# Mutating a nanobody against ribosome-binding factor A

The target is ribosome-binding factor A from a Chloroflexota bacterium.

Target sequence: MARSTRPFTAREAGSVDRMRRVNDLLRDTIAEVVSRELKDPRLELALLSVTEVRASRDLRNATVFISAMTAPDSSPEEQSRVGQEAIDALTRAAPFIHRTIRRRLHMKRIPWPSFELDSRIAGSADIQERIRALSESQPSS

Starting nanobody, numbered sequentially rather than by an antibody scheme: QLQLVESGGGLVQAGGSMRLSCAASRNIINYYMGWHRQAPGKQRELVAKIRSSIAKYADSVKGRFTISRDNTKNTVYLQMNSLKVEDTAVYYCAALDTYTGDAYWGQGTQVTVSS

Structure prediction before any mutation:
């Protein structure tokens, strides 16, 4: 098995760029379906964003990363509960989401979506609160 | 970083109307925008949310409240009609970045509905 330490060839760079376009198209399409077409009460009363999609290269599966908004003073337990409720609702809706995307996109294959919380967001929210607190010590114009 | 500043709160008689505004420090086109409220002793709850032209509401305010946005003014509004004493709360503007998932909150504005 050869080492893969060489720079990308033109073909490999083109393949990476194609997967980025596929992931972006899937991300945008899934976000629209979730916001416009799902009628699950748990999803209708939550602020959710689809932050990233990572499709497998064979397009059989895609990991869909979700951010669910919580109040800044909510406990870690409440934050986890809100996030898990959103993931559970989206997972139950996966067949509907998959069918709807398939009708809208003319791709060779529509990957099956698996939903996960975006772990990068938990740290980001804390950092945003700290930055906001520092900004509030200066007058805004 | 996105800053949100609410205005328009105050005292109003039951049955009256009030409009809240949320001015954003930058373009809001790529954000889910929402209004939450927190009554004394209660958890903060989503009241209304909007993305593009799609608005959703909590059952307790449907038919009475309207959320709207003006992207050219970077402003989100909450029109509150037929106000009830139960609507008394601090109202918060919220934004969720549609791409990064970063969350932003305003400072809140007090709405008090007297009978």
């Amino acid at each position: 098995m050869a080492r893969s330490t060489r720079p990308f060839t033109a073909r490999e760079a083109g393949s990476v760029d194609r997967m980025r376009r596929v992931n972006d198209l899937l991300r945008d399409t899934i976000a629209e379906v979730v916001s416009r077409e799902l009628k699950d009460p748990r999803l209708e009363l939550a602020l959710l964003s689809v932050t990233e999609v990572r499709a497998s290269r064979d397009l059989r599966n895609a990991t869909v990363f979700i951010s669910a908004m919580t109040a800044p003073d909510s406990s870690p337990e409440e934050q986890s509960r809100v996030g898990q409720e959103a993931i559970d609702a989206l997972t139950r809706a996966a067949p509907f989401i998959h069918r709807t995307i398939r009708r809208r996109l003319h791709m060779k294959r529509i990957p099956w979506p698996s939903f996960e919380l975006d772990s990068r967001i938990a740290g980001s929210a804390d950092i945003q609160e700290r930055i906001r607190a520092l900004s509030e010590s200066q007058p805004s114009s | 970083q996105l800053q949100l500043v609410e205005s328009g709160g105050g005292l109003v008689q039951a049955g009256g109307s009030m409009r809240l505004s949320c001015a954003a420090s930058r373009n809001i086109i790529n954000y889910y925008m929402g209004w939450h409220r927190q009554a004394p002793g209660k958890q903060r709850e989503l009241v209304a949310k909007i993305r593009s032209s799609i608005a959703k509401y909590a059952d307790s305010v449907k038919g009475r409240f309207t959320i709207s946005r003006d992207n050219t003014k970077n402003t989100v509004y909450l029109q509150m009609n037929s106000l009830k004493v139960e609507d008394t709360a601090v109202y918060y503007c919220a934004a969720l970045d549609t791409y990064t998932g970063d969350a932003y909150w305003g400072q809140g504005t007090q709405v008090t509905v007297s009978s």

All structures and effects on binding described here are computed predictions that have not been tested by experiment.

## Mutant 1

How does Leu96Thr + Tyr99Asn + Ala103Gln change binding to the target?

Result: It sharply erodes predicted binding, so the starting design remains the incumbent. There, these CDR3 residues all touch the target: Leu96 lies against Leu47, Leu48, Ser49 and Met69, Tyr99 against Arg27, and Ala103 against Met69. The mutant cannot be placed reliably, perhaps because polar side chains suit this largely hydrophobic patch poorly.

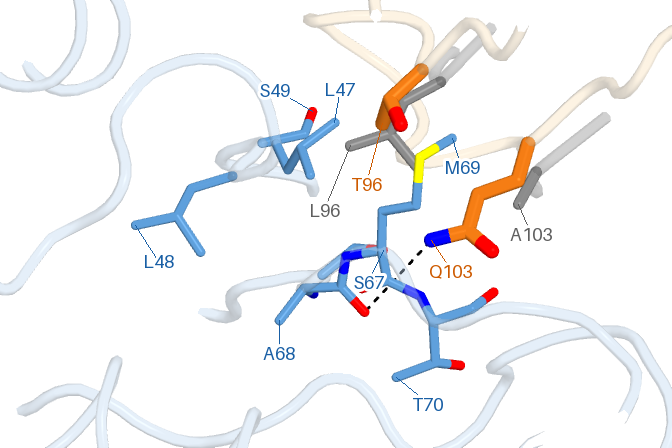
Leu96Thr + Ala103Gln near target Leu47, Ser49 and Met69, with old side chains gray, new ones orange and target residues blue. Dashes in these pictures mark polar contacts in a single prediction; the text follows the consensus of the predictions, so the two can differ.

## Mutant 2

Is it true, as a colleague suspects, that Leu96Tyr + Tyr104Pro binds more poorly than the incumbent?

Result: Yes, it is predicted to bind far more poorly. No dependable binding arrangement emerges. Tyrosine may be too large for Leu96's place on the target strand, and although binder Tyr104 only grazes target Met69, proline there could distort CDR3.

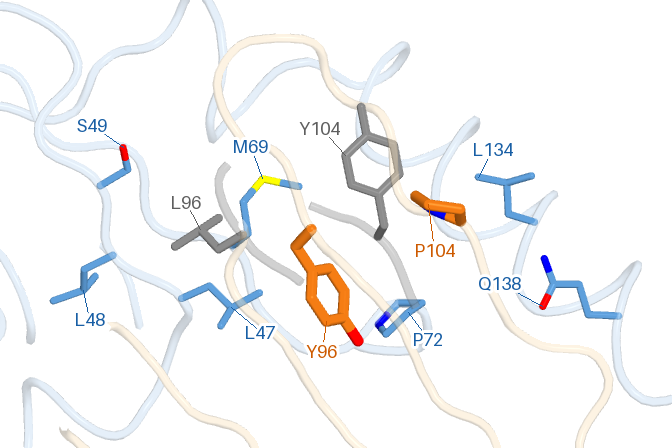
Leu96Tyr + Tyr104Pro beside target Leu47, Leu48, Ser49 and Met69.

## Mutant 3

Would you keep Tyr32His + Thr98Ser or drop it?

Result: Keep it; predicted binding improves, and this becomes the incumbent. In CDR1, Tyr32 rested on target Leu48 and Ser49, whereas His32 touches Leu47 and Ser49 and hydrogen-bonds to the Leu48 backbone. Binder Ser98 retains threonine's backbone hydrogen bond to target Arg27, while binder Ala94 loses target Met69. The new bond may help, but neither mutation is tested alone.

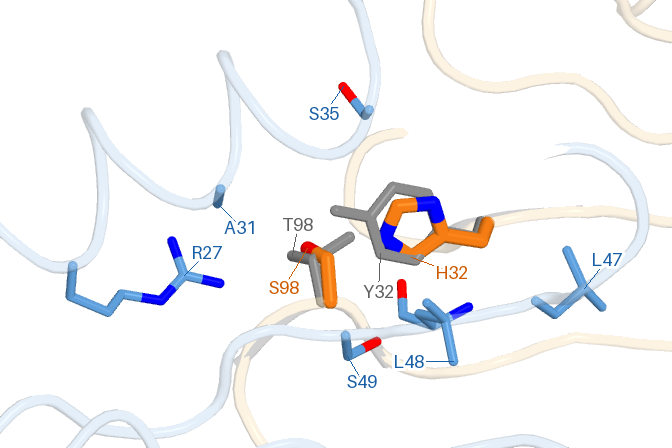
Tyr32His + Thr98Ser with target Arg27, Leu47, Leu48 and Ser49.

## Mutant 4

Should Lys56His + Leu96Phe + Ala103Leu be avoided?

Result: Yes, predicted binding drops steeply. The incumbent's Lys56 forms a salt bridge with target Glu44, despite lying near target Lys39, and mostly neutral histidine would replace that pairing poorly. The other mutations add bulk where the binder meets target Leu47 to Ser49 and Met69. With no trustworthy model of this complex, both explanations are conjecture.

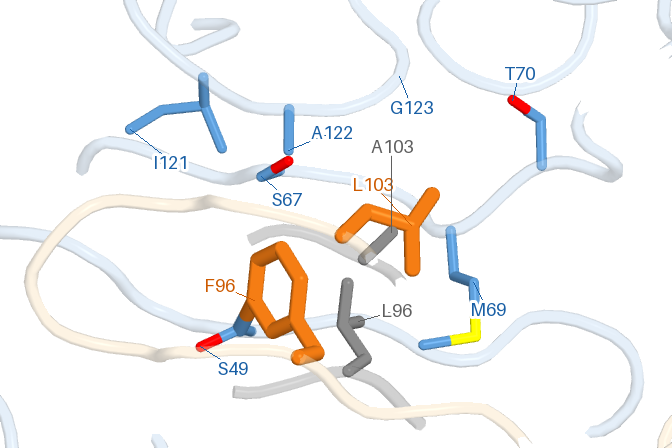
Leu96Phe + Ala103Leu near target Ser49, Ser67 and Met69.

## Mutant 5

Would Arg51Leu + Ser53Asp + Tyr99Arg make the binder better?

Result: Probably, yes; modelled binding improves, and all three carry forward. In CDR2, Leu51 settles against target Ser35, which arginine only brushed, and the previously unengaged position 53 gains a salt bridge to target Arg36. A less positive CDR2 plausibly suits that arginine. Binder Arg99 swaps tyrosine's packing on target Arg27 for a close approach of like charges, which does not explain a gain.

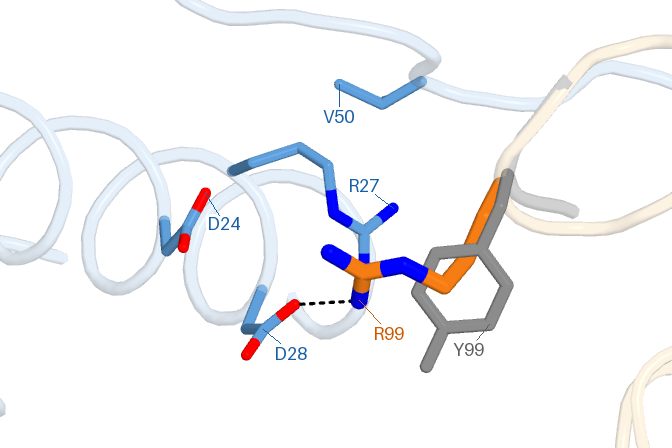
Tyr99Arg among target Asp24, Arg27 and Asp28.

## Mutant 6

Would Lys49Phe + Leu51His + Leu96Gln count as affinity maturation?

Result: No, predicted affinity falls a long way. Binder Lys49 hydrogen-bonds to the backbone of target Leu43 and Ala46; phenylalanine can only lean on Leu45 and Leu47. His51 scarcely reaches target Ser35. Gln96 bonds to target Ser49 and Ser67 but gives up Leu47 and Leu48. The binder also loses Lys56's salt bridge and Gly101's backbone bond to target Ser67.

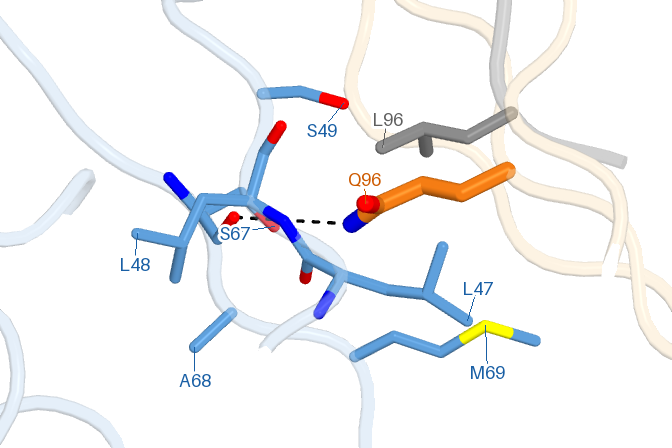
Leu96Gln with target Leu47, Ser49, Ser67 and Met69.

## Mutant 7

What does His32Ser + Arg99Ala + Asp102Leu do to binding?

Result: It greatly weakens predicted binding. Ser32 still touches target Leu47 but lacks histidine's bond to Leu48 and contact with Ser49. Ala99 removes the like charge beside target Arg27, and Leu102 reaches target Ile121, where aspartate had no steady partner. These apparent gains may be too little to offset losing the ring at 32.

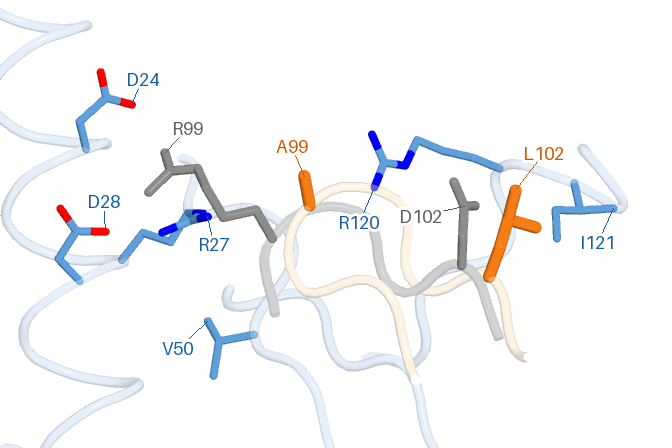
Arg99Ala + Asp102Leu near target Arg27, Asp28 and Ile121.

## Mutant 8

A colleague expects Leu51Phe + Ile54Tyr + Leu96Asn to bind less well than the incumbent. Do you agree?

Result: The prediction sides with the colleague; binding is weaker. Phe51 lets go of target Ser35, although Tyr54 hydrogen-bonds to it and keeps isoleucine's contact with Arg36. Asn96 trades leucine's broad packing for a hydrogen bond to target Ser49, and binder His32 loses its packing too. The new polar contacts seem a poor exchange.

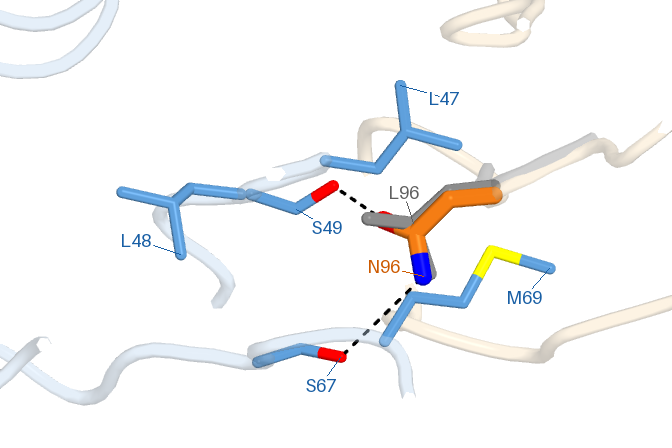
Leu96Asn facing target Leu47, Leu48, Ser49 and Met69.

## Mutant 9

Is Gly34Tyr + Gly101Pro one to keep or to drop?

Result: Drop it; computed binding suffers badly. Tyr34 builds glycine's faint touch on target Leu47 into packing, but binder His32, Leu46 and Lys49 lose contacts nearby, suggesting crowding. Pro101 meets target Ile121 but forfeits glycine's backbone bond to Ser67, perhaps because the loop has little room for a side chain here.

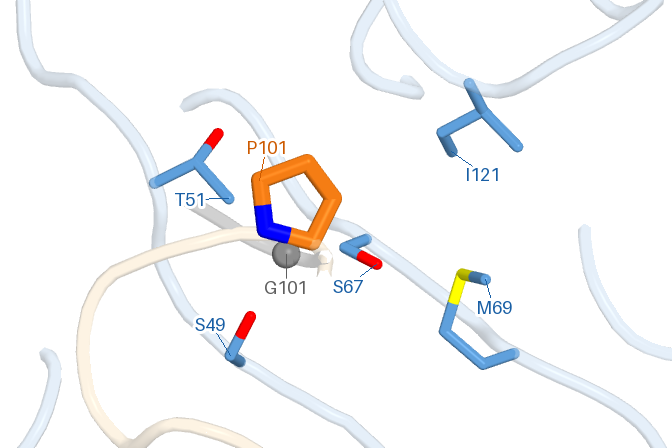
Gly101Pro beside target Ser49, Ser67 and Ile121.

## Mutant 10

Should a designer avoid Ile54Trp + Leu96Val + Tyr104Ile?

Result: Yes, binding is expected to drop substantially. Trp54 preserves the contact with target Arg36, and position 104 remains marginal. Val96 holds target Leu47 and Met69 but loses Leu48 and Ser49, and binder His32 also leaves Ser49. Hydrophobicity alone seems insufficient at 96; leucine's length and shape may matter too.

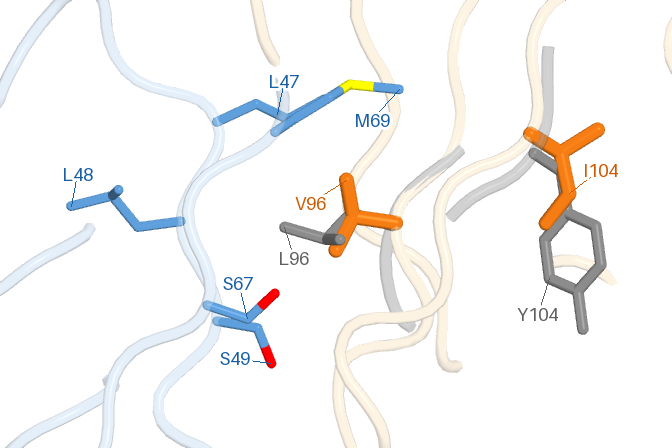
Leu96Val + Tyr104Ile with target Leu47, Leu48, Ser49 and Met69.

## Mutant 11

Would Gly101His + Tyr104Phe improve the binder?

Result: Probably not; it looks far worse in the model. His101 hydrogen-bonds to target Ser49 and touches Thr51 and Ile121. However, the backbone bonds from binder position 101 to target Ser67 and from binder Asp97 to target Ser49 disappear. Phe104, like tyrosine, only skims target Met69, so displacement of the loop by histidine is the likelier cause.

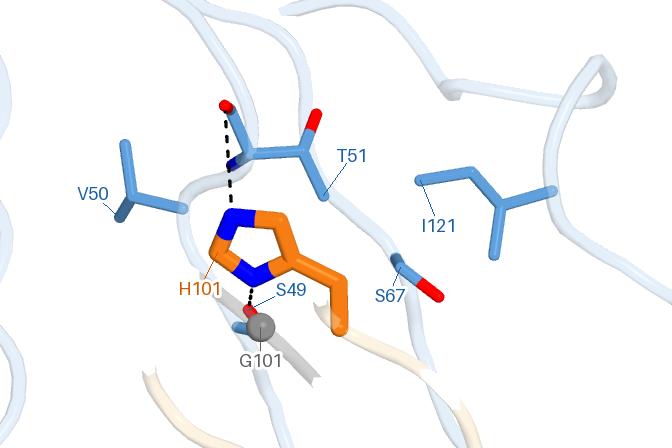
Gly101His among target Ser49, Thr51, Ser67 and Ile121.

## Mutant 12

What happens to binding with Arg99Tyr + Gly101Leu?

Result: It is predicted to erode severely. The mutant finds no convincing position on the target. Tyrosine at 99 removes a like charge near target Arg27 and was accommodated in the starting design, so suspicion falls on Leu101, which may disturb the backbone bond to target Ser67.

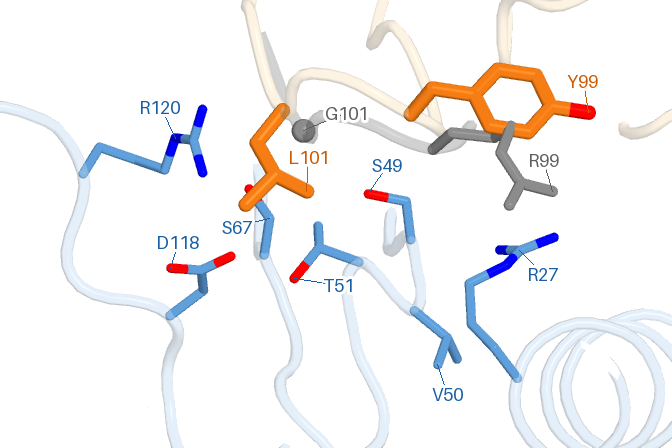
Arg99Tyr + Gly101Leu laid onto the incumbent's pose, near target Arg27, Ser49 and Ser67.

## Mutant 13

Is a colleague justified in thinking that His32Phe + Ala95Gly + Asp97Gly binds more poorly than the incumbent?

Result: No, it is predicted to bind more strongly, and it becomes the incumbent. Phe32 gives up histidine's hydrogen bond but lies across target Leu47, Leu48 and Ser49. Position 95 still only grazes target Met69, and Gly97 keeps the backbone bond to target Ser49, which needs no side chain. Hydrophobic packing or a more pliable loop could be responsible.

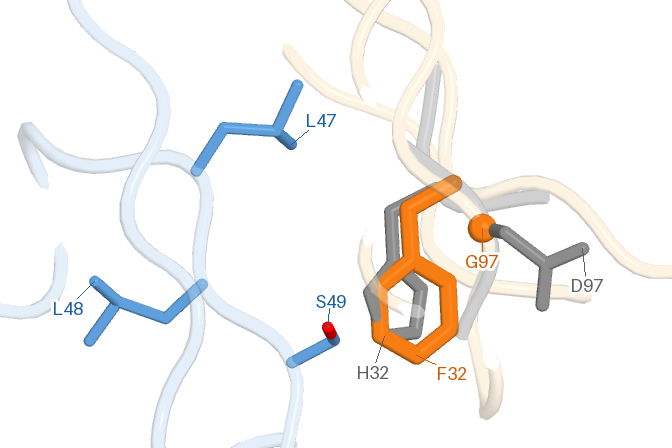
His32Phe + Asp97Gly alongside target Leu47, Leu48 and Ser49.

## Mutant 14

Would you retain Ile54Ser + Gly95Ala + Gly97Asp or discard it?

Result: Discard it; modelled binding suffers. Small, polar Ser54 loses isoleucine's packing against target Arg36. Restoring Ala95 and Asp97 leaves the contacts at those positions unchanged, though binder Arg99 stops resting on target Arg27. The cost cannot be divided between CDR2 and CDR3.

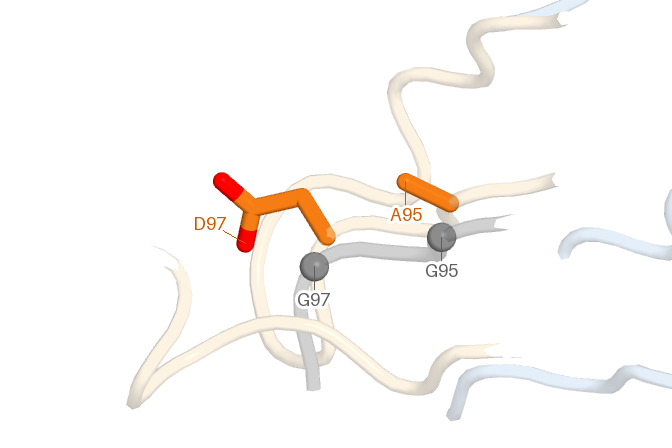
Gly95Ala + Gly97Asp, with no target residue close enough to be drawn.

## Mutant 15

Is Phe32Met + Ser98Met + Arg99Ser best avoided?

Result: Yes, predicted binding falls sharply. Met32 retains only target Leu47 from the ring's footprint, although Met98 now presses on target Ser49. Ser99 loses more than a repulsion: in this incumbent, Arg99 also lies against target Arg27 and forms a salt bridge with Asp28. Both losses plausibly contribute.

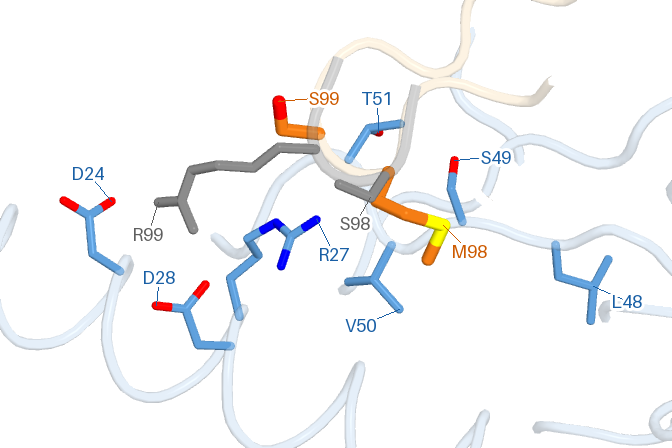
Ser98Met + Arg99Ser near target Arg27, Asp28 and Ser49.

## Mutant 16

Would Phe32Tyr + Leu51Val + Gly95Leu give a better binder?

Result: Probably not; predicted binding is about the same, and the incumbent stays. Tyr32 keeps target Leu48 and Ser49 but not Leu47, Val51 keeps target Ser35, and Leu95 remains peripheral. Binder Asp53 loses its salt bridge, possibly offset by new hydrogen bonds from binder Ser52 to target Ser35 and Arg36, and from binder Ser98 to target Arg27.

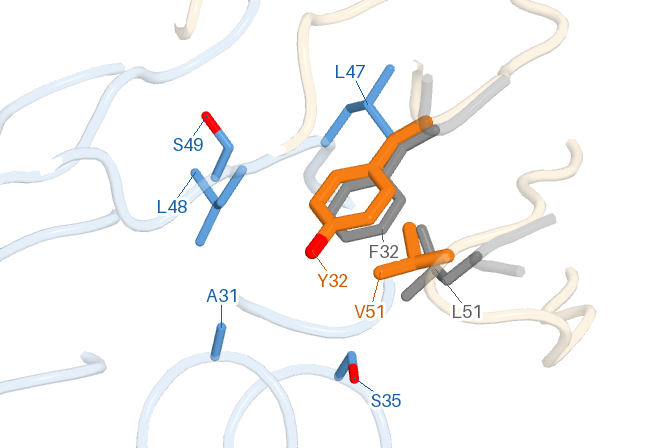
Phe32Tyr + Leu51Val with target Ser35, Leu47, Leu48 and Ser49.

## Mutant 17

Is Leu96Phe + Thr100Val + Gly101Ala an affinity-maturing change?

Result: No, it heavily erodes computed affinity. Phe96 extends leucine's footprint to target Ser67, Ala68 and Met69, yet binder Phe32, Leu51 and Arg99 each lose packing. Position 100 stays marginal, and even alanine at 101 loses the backbone bond to target Ser67. The added bulk may unseat neighboring residues.

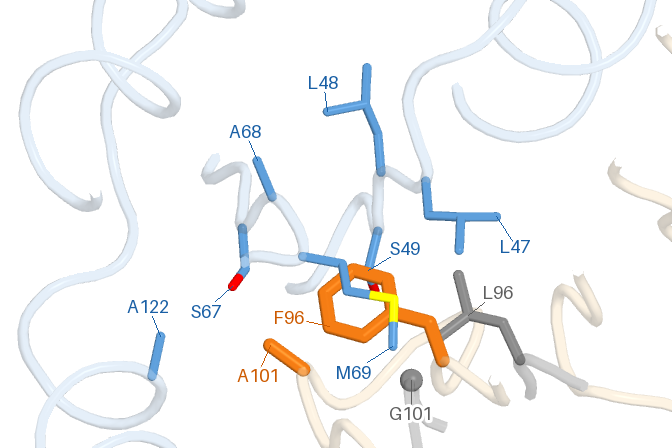
Leu96Phe + Gly101Ala beside target Leu47, Ser49, Ser67 and Met69.

## Mutant 18

How does binding respond to Gly95Leu + Leu96Ser?

Result: It is predicted to become much weaker. Ser96 hydrogen-bonds to target Ser49 but abandons leucine's packing along the strand. Leu95, like glycine, hardly meets target Met69 and was tolerated in mutant 16, which points toward Leu96Ser without isolating it.

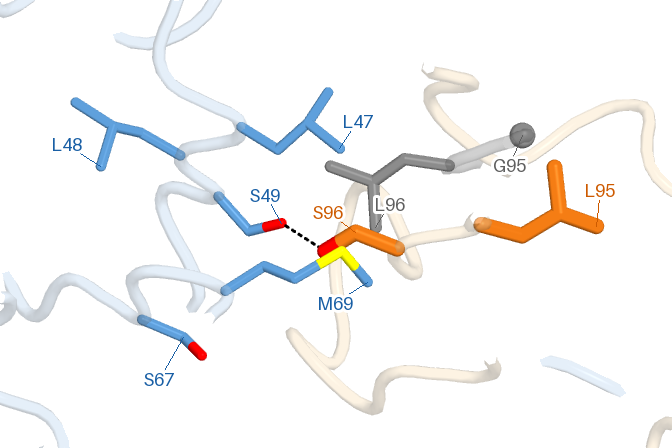
Gly95Leu + Leu96Ser near target Leu47, Leu48, Ser49 and Met69.

## What the predictions favor

The best design is mutant 13, predicted to bind far better than the start. Relative to that start it carries Tyr32Phe + Arg51Leu + Ser53Asp + Ala95Gly + Asp97Gly + Thr98Ser + Tyr99Arg.

Final sequence: QLQLVESGGGLVQAGGSMRLSCAASRNIINYFMGWHRQAPGKQRELVAKILSDIAKYADSVKGRFTISRDNTKNTVYLQMNSLKVEDTAVYYCAGLGSRTGDAYWGQGTQVTVSS

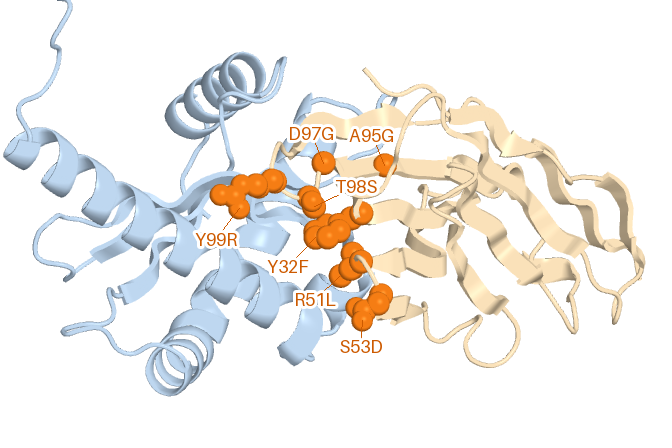
The final complex, with the target pale blue, the binder pale orange and side chains that differ from the start as orange spheres.

Because mutations come in groups, individual preferences are inferences. Against the target strand from Leu47 to Ser49, the predictions favor an aromatic ring at binder position 32 and leucine at 96. CDR3 attaches through backbone hydrogen bonds from 97 to target Ser49 and from 101 to target Ser67, the latter seen only with glycine.

Around this core, they favor binder Lys49 bonding to the target backbone, aliphatic residues at 51 and 54 against target Ser35 and Arg36, and complementary charges: binder Arg44, Asp53, Lys56 and Arg99 pair with target Asp73, Arg36, Glu44 and Asp28, respectively. Binder Ala103 and framework Trp105 cover the target loop beginning at Met69, and framework Leu46 rests on target Leu45 and Ala46, though no framework substitution is tested.

The predictions argue against replacing the binder's Leu96, adding a side chain at 101, removing the ring at 32, or trading well-fitted packing and backbone bonds for new side-chain hydrogen bonds.